User: What surface does this nanobody cover on its target, dihydroneopterin aldolase from Alphaproteobacteria?

Target sequence: MMKYWVYVHNFETKCSLGIYPKEKKTPQRVRINVSLEVVATKHEDSIYKVLSYEDIIKIIEIVTSKKHRYLAETVAENIADSCLKLKNTISVSVDLKKPDIIKGGASVGVKIHKVNKNKK

Starting nanobody: QLQLVETGGGLVKPGGSLRLSCVVSGFNVSDALMAWVRQAPGKELEWVSDIVALFGLTYYADSVKGRFTISTDNAKNTLYLQMSSLKPEDTAVYYCARAKGITSDDYAYWGQGTQVTVSS

Here is the predicted structure of the unmutated complex.
Amino acid sequence: MMKYWVYVHNFETKCSLGIYPKEKKTPQRVRINVSLEVVATKHEDSIYKVLSYEDIIKIIEIVTSKKHRYLAETVAENIADSCLKLKNTISVSVDLKKPDIIKGGASVGVKIHKVNKNKK
Amino acid sequence: QLQLVETGGGLVKPGGSLRLSCVVSGFNVSDALMAWVRQAPGKELEWVSDIVALFGLTYYADSVKGRFTISTDNAKNTLYLQMSSLKPEDTAVYYCARAKGITSDDYAYWGQGTQVTVSS
């Protein structure tokens, strides 16, 4: 059985998150990476037989457009949980960075990894 | 040919429960951004909750969190709103709505509404 990854890397958007007053006033730039491990099926060069990275993009856009969240972990977890509901998924890694929050160019963020308990 | 039909409204005492239903036709309820929106007499429309069932994403207004639950039954092509711990300020006409797109806050399709009255 072949396994492969579908990913969206370096997706930049604005997201309302964080506990600092500045963060509560305006959405900030975030950079998101998602890698989704998938059980391979015979795809026969058909888009209907593979998981689409466009669904990952839709999930990111929906989650990051919602009302303010205090924790970056919450946003990353919502993205991960939604990705794991897509067919034939095994695991997901989500990396969310706040590139603008630390002066001097340091980028801070969270990275989470979740395994789909309901898929074998 | 799109139709959204709400049922389940009525008169209930404070602290009571109701379940609203919205049977849809012309599209698959689980693939769309579906919402409940309410309007109290003389007030503006107030978004209550939305769902994209395909991705397992649900969101609630702060005024109803912990008391209301949005869900779908794909086999019956039906959207639900389970309301509990009802308060007089929940009195409104409740509308089932579908957004134009999955990330849109523009609701293009509406049901007729069902009246919920919370009064002693």

Advisor: It covers a mostly helical patch where the target's hydrophobic I59, I62, V63 and L86 lie among polar and charged residues, including D55, K58, E61, K66 and S82. The nanobody meets it with D50, F55, L57 and Y59 from CDR2, and I102 and T103 from CDR3. Numbering is sequential along each chain and follows no antibody scheme. All structures and binding effects here are computed predictions, so experiments might show something different.

User: What does Y59->D do in the binder's CDR2?

Advisor: Predicted binding is reduced. The tyrosine rests against target K66, while the aspartate variant has no reliable placement on the target. An acid might seem a good partner for lysine, but it probably cannot replace the ring's broad surface. The starting design remains the baseline.

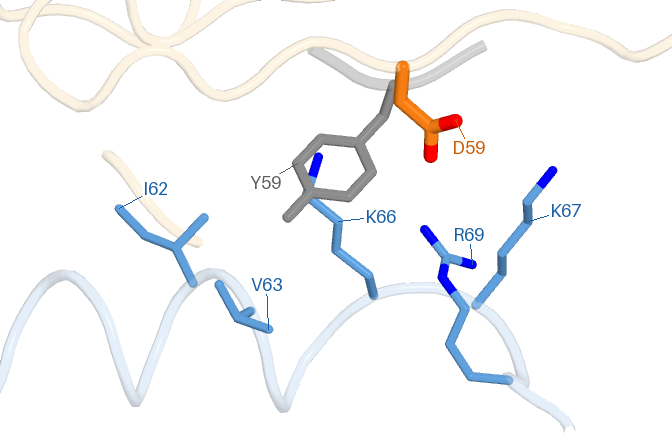
Binder Y59->D near target I62, V63, K66, K67 and R69, with the old side chain gray, the new one orange and target residues blue. Each close-up shows one of several predicted models, with close polar atoms joined by dashes; the text follows the consensus of the predictions, so the two can differ.

User: How about T103->F in CDR3?

Advisor: This is predicted to weaken binding and is set aside. The small threonine touches target E61, but with phenylalanine the binding geometry becomes uncertain. A bulky, nonpolar ring may be a poor fit beside that charged residue.

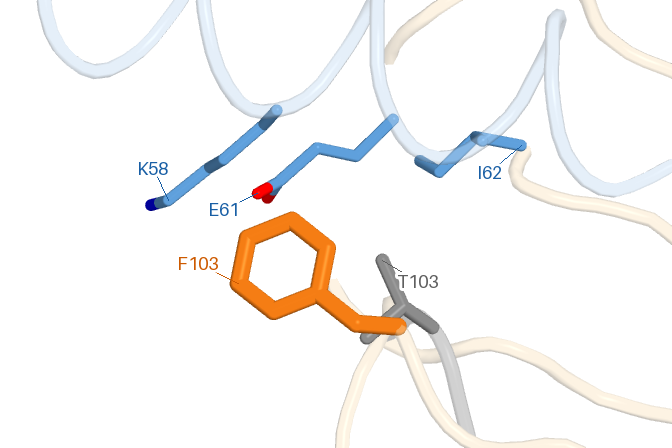
Binder T103->F with target K58, E61 and I62.

User: And F55->V in CDR2?

Advisor: It is predicted to impair binding, so the baseline stands. The phenylalanine sits among target D55, K58, I59, I62 and L86, with a backbone hydrogen bond to S82. The valine variant finds no convincing orientation. Valine is also hydrophobic, but is probably too short to fill that space.

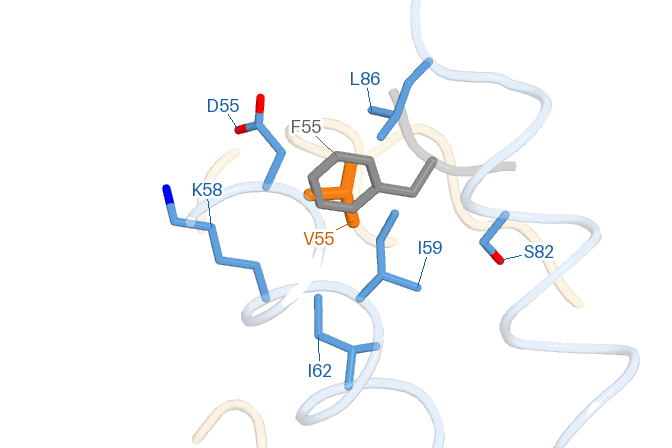
Binder F55->V among target D55, K58, I59, I62, S82 and L86.

User: What happens with N28->S in CDR1?

Advisor: Predicted binding is essentially unchanged. Neither asparagine nor serine keeps up a contact with the target, which fits a neutral exchange of small polar residues away from the interface. The baseline keeps N28.

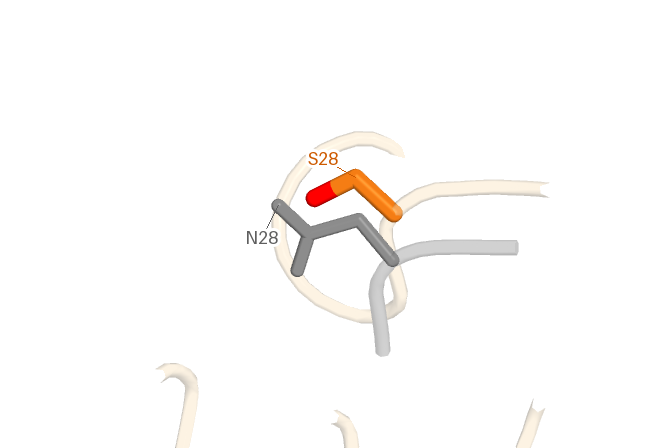
Binder N28->S, with no target residue near enough to be drawn.

User: What about L33->K, also in CDR1?

Advisor: Predicted binding is improved, and this variant becomes the baseline. The leucine has no lasting target contact, whereas the lysine lies close to target K66, where like charges would ordinarily repel. Binder I102 also loses its contact with target I62. These changes do not explain the gain.

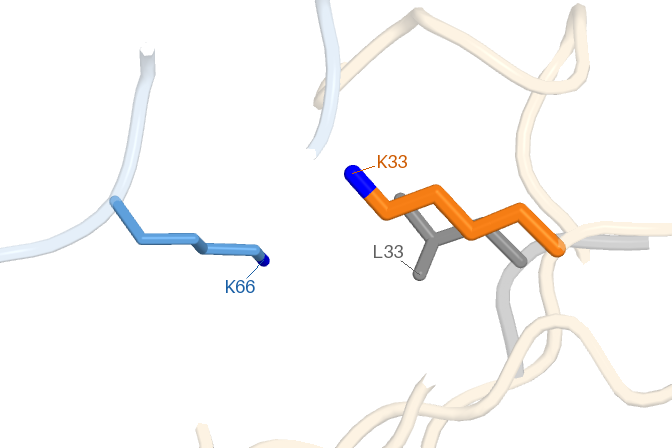
Binder L33->K beside target K66.

User: With K33 in place, how does the binder's F55->D fare?

Advisor: It is predicted to be strongly deleterious. The ring's contacts around target I59, I62 and L86 give way to a poorly defined complex. Aspartate is short and costly to bury, and its charge may also be repelled by the target's own D55. Phenylalanine stays.

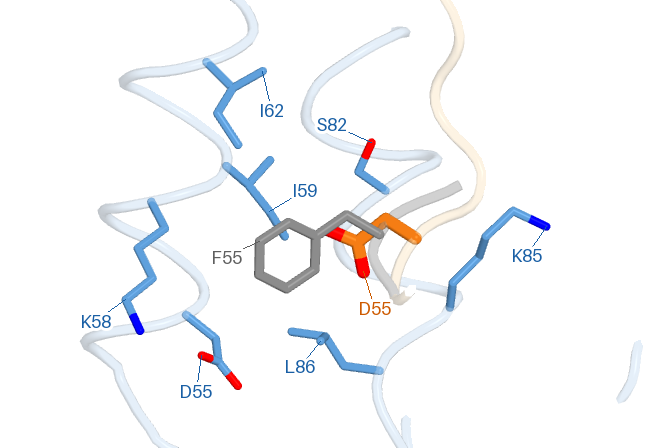
Binder F55->D, laid onto the baseline pose, among target D55, K58, I59, I62 and L86.

User: What if the binder takes K33->A?

Advisor: Predicted binding is greatly reduced, so lysine is retained. Alanine removes the like charge near target K66, yet the nanobody no longer settles in a dependable position. Lysine's length or charge may support the binding loops, though its target contacts offer no explanation.

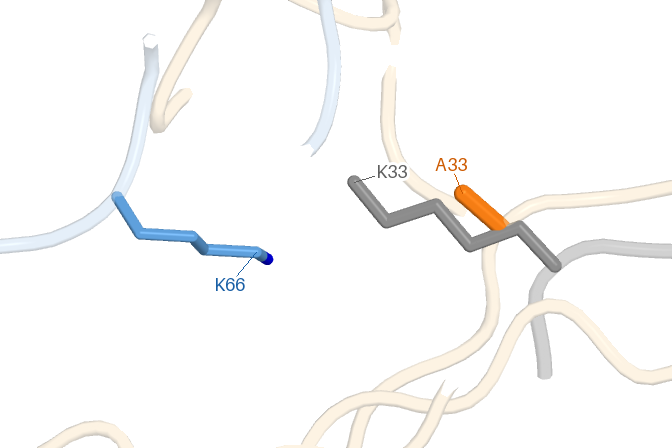
Binder K33->A next to target K66.

User: Back in CDR2, what does Y59->Q do?

Advisor: It is predicted to weaken binding sharply and is not kept. Tyrosine lies against target K66, but the glutamine variant cannot be placed with confidence. Glutamine can form hydrogen bonds, so the missing feature may be the flat, rigid ring.

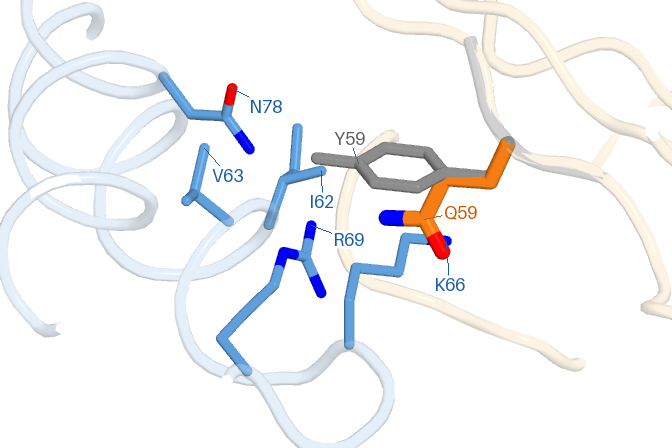
Binder Y59->Q, overlaid on the baseline pose, with target I62, V63, K66, R69 and N78.

User: And Y59->N?

Advisor: Here too, predicted binding is much reduced, and tyrosine stays. No trustworthy arrangement replaces the one with the ring on target K66. Asparagine carries glutamine's amide on a shorter chain and presumably offers too little surface as well.

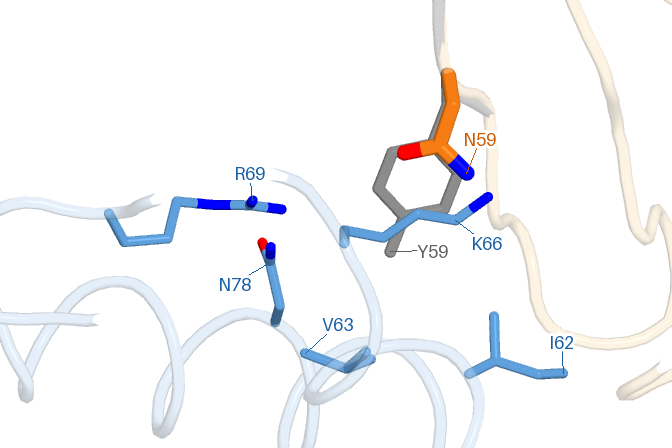
Binder Y59->N, placed on the baseline pose, near target I62, V63, K66, R69 and N78.

User: How does the binder's F55->R compare with the baseline?

Advisor: It is predicted to impair binding severely and is dropped. The interface becomes too uncertain to assign new contacts. Arginine is large, but it would bring a positive charge to where phenylalanine meets target I59 and I62, with target K58 alongside. Size alone seems insufficient.

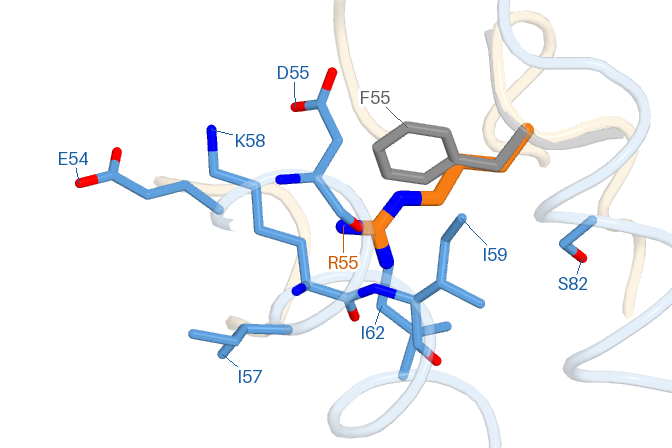
Binder F55->R, laid onto the baseline pose, with target E54, D55, K58, I59 and I62.

User: What about F55->N at the same position?

Advisor: Predicted binding is far weaker, leaving the baseline as it is. This variant also lacks a well-defined bound position. Asparagine is uncharged, but it is small and polar, probably a poor substitute for a ring against target I59, I62 and L86.

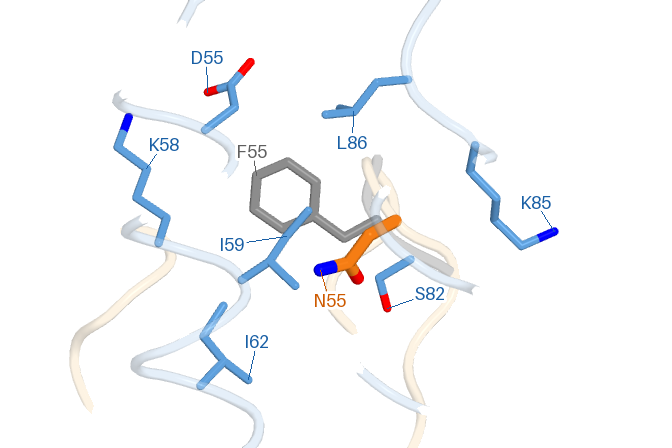
Binder F55->N, overlaid on the baseline pose, among target D55, I59, I62, S82 and L86.

User: And F55->H?

Advisor: The substitution is predicted to be highly deleterious and is not adopted. Histidine keeps an aromatic ring, yet gives no reliable counterpart to phenylalanine's contacts. Its ring is smaller and more polar, which suggests that this site needs a broad hydrophobic face.

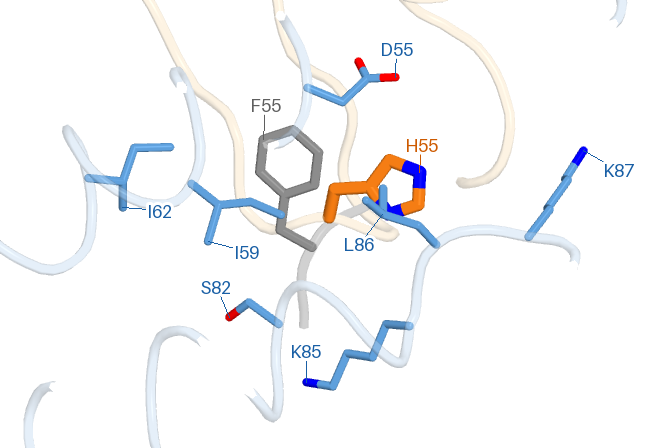
Binder F55->H with target D55, I59, I62, S82, K85 and L86.

User: What does L57->F do nearby in CDR2?

Advisor: It is predicted to weaken binding greatly, so leucine remains. Leucine nestles against target I62, V63 and S82, while the phenylalanine variant has no clear docking position. Both are hydrophobic, so the likely problem is shape: the larger, rigid ring may crowd these helical residues.

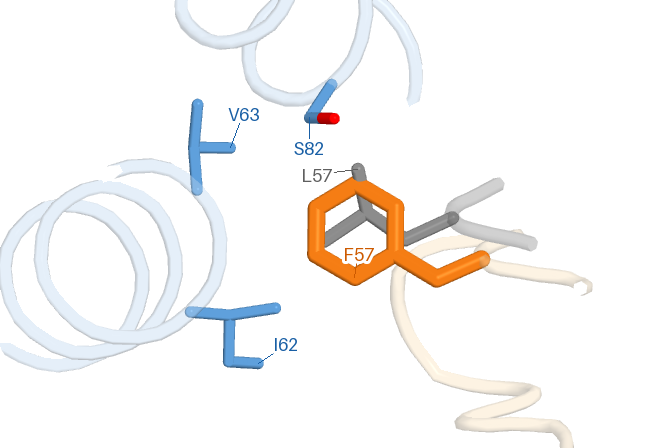
Binder L57->F against target I62, V63 and S82.

User: How does the binder fare with F55->Y?

Advisor: Predicted binding is greatly improved, and Y55 joins K33 in the baseline. Tyrosine keeps the contacts with target D55, K58, I59, I62 and L86 and the backbone hydrogen bond to S82, while adding a hydrogen bond to target D55. Elsewhere, binder G56 gains a backbone hydrogen bond to target K85, and binder I102 touches target I62 again.

Tyrosine probably suits this mixed surface because it preserves the whole phenyl ring and adds a hydroxyl for the neighbouring acid. The other polar replacements all give up that ring.

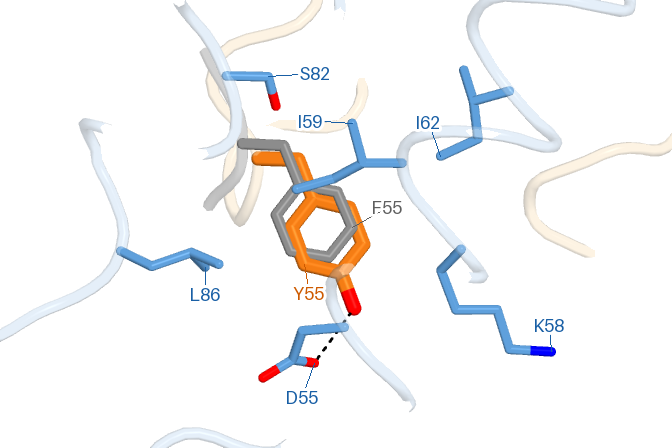
Binder F55->Y among target D55, K58, I59, I62, S82 and L86.

User: On that baseline, what is the effect of Y59->E?

Advisor: Predicted binding is reduced, and tyrosine is kept. In this baseline, Y59 lies against target K66 and hydrogen-bonds to target N78. Glutamate instead touches target K66 and K67, hydrogen-bonds to the K67 backbone and forms a salt bridge with R69. Binder T58 adds a backbone hydrogen bond to target K66.

However, binder D50 loses its salt bridge with target K66, and binder K33 is no longer near that lysine. The new contacts apparently do not make up for the ring and the interactions lost with it.

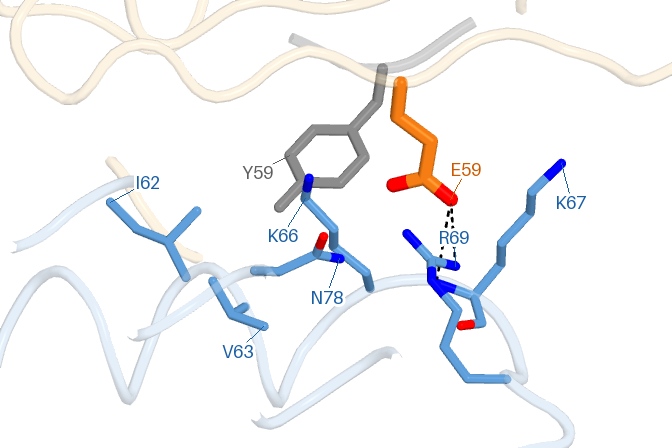
Binder Y59->E with target I62, V63, K66, K67, R69 and N78.

User: What about K33->D in CDR1?

Advisor: It is predicted to impair binding heavily, so K33 stays. Replacing the positive charge near target K66 with a negative one looks attractive, but no dependable complex emerges. Simple charge pairing with the target does not account for this position, where lysine outperforms leucine, alanine and aspartate in the predictions.

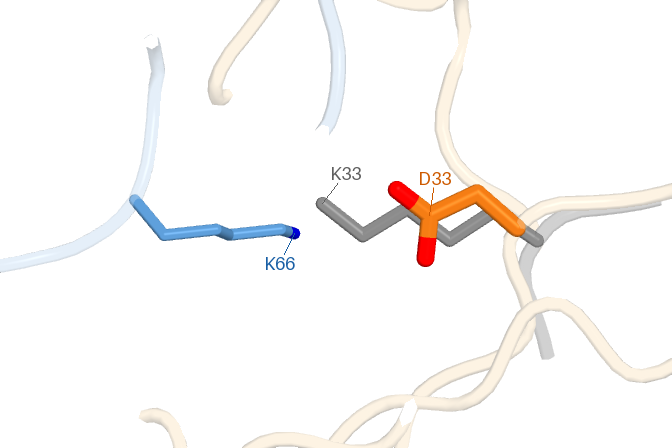
Binder K33->D beside target K66.

User: How does Y59->Q behave now that the binder carries Y55?

Advisor: Again, predicted binding is greatly reduced, and the baseline holds. This time the contacts are defined: glutamine touches target K66 and K67 and hydrogen-bonds to the K67 backbone, while binder T58 gains a backbone hydrogen bond to target K66.

Tyrosine's bond to target N78 disappears, along with the salt bridge from binder D50 to target K66 and the bond from binder G56 to target K85. Binder K33 also ceases to neighbour target K66. The pattern resembles glutamate's, and the larger penalty may reflect having neither the bridge to target R69 nor the bond to K85.

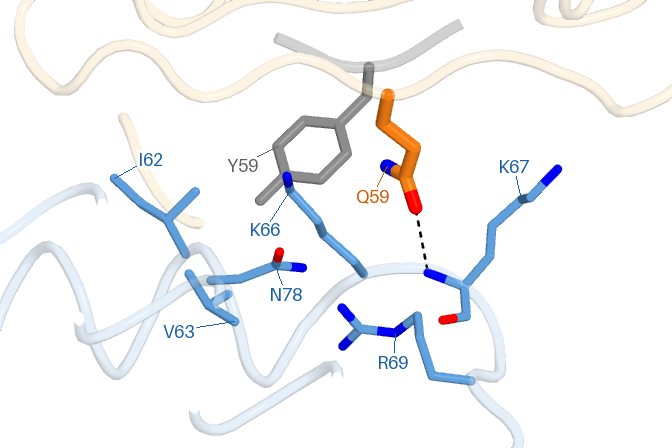
Binder Y59->Q near target I62, V63, K66, K67, R69 and N78.

User: And I102->L in CDR3?

Advisor: This is predicted to strengthen binding and is carried into the baseline. Isoleucine touches target K58 and I62. Leucine keeps only the I62 contact, while neighbouring binder T103 gains one with target S65. The side chains have the same size but branch differently, so leucine may let the loop sit more comfortably against the helix.

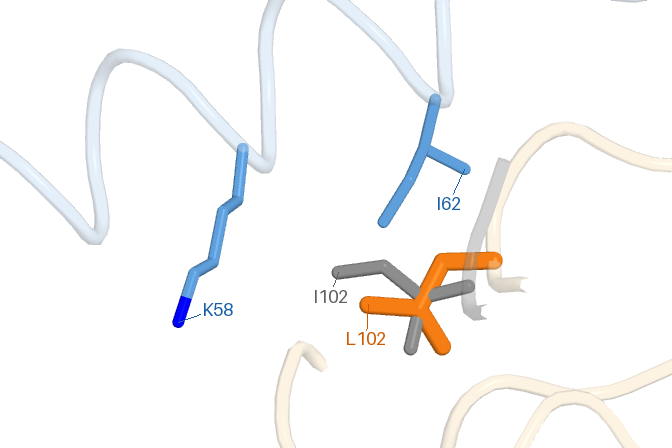
Binder I102->L with target K58 and I62.

User: Which variant ranks highest overall?

Advisor: The one carrying L33->K + F55->Y + I102->L. Its predicted binding is greatly improved over the start, and its interface is modelled with confidence.

Final sequence: QLQLVETGGGLVKPGGSLRLSCVVSGFNVSDAKMAWVRQAPGKELEWVSDIVALYGLTYYADSVKGRFTISTDNAKNTLYLQMSSLKPEDTAVYYCARAKGLTSDDYAYWGQGTQVTVSS

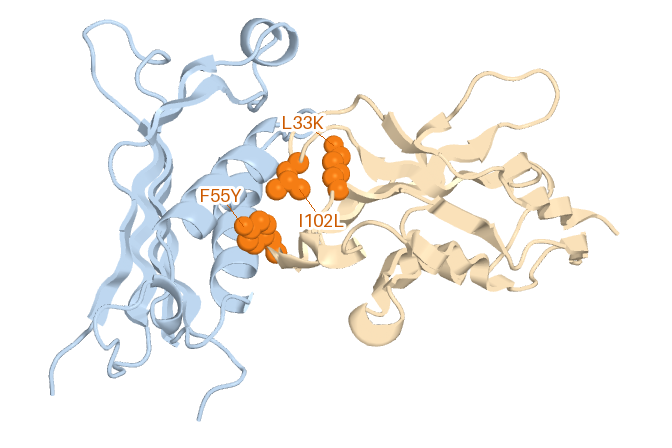
The whole final complex, with the target pale blue, the binder pale orange and the side chains from L33->K + F55->Y + I102->L as orange spheres.

User: So what does this target want from a binder?

Advisor: The predictions favor closely fitted hydrophobic contact around target I62, supplied by binder V52, Y55, L57, L102 and T103, with polar partners around it. At binder position 55 they favor tyrosine, whose ring covers the hydrophobic patch while its hydroxyl can reach target D55. They also prefer tyrosine at binder 59, against target K66 and N78, leucine at binder 57 and 102, and the small threonine at 103.

Around that core, binder D50 and framework D62 form salt bridges with target K66 and K67 respectively, and binder G56 makes a backbone hydrogen bond to target K85, though no substitution tests these positions. Lysine is favored at binder 33 for reasons the contacts leave open.

In the binder, the predictions argue against small or charged residues or histidine at 55, acids or amides at 59, phenylalanine at 57 or 103, and alanine or aspartate at 33. They favor adding a polar contact where the existing ring packing is preserved.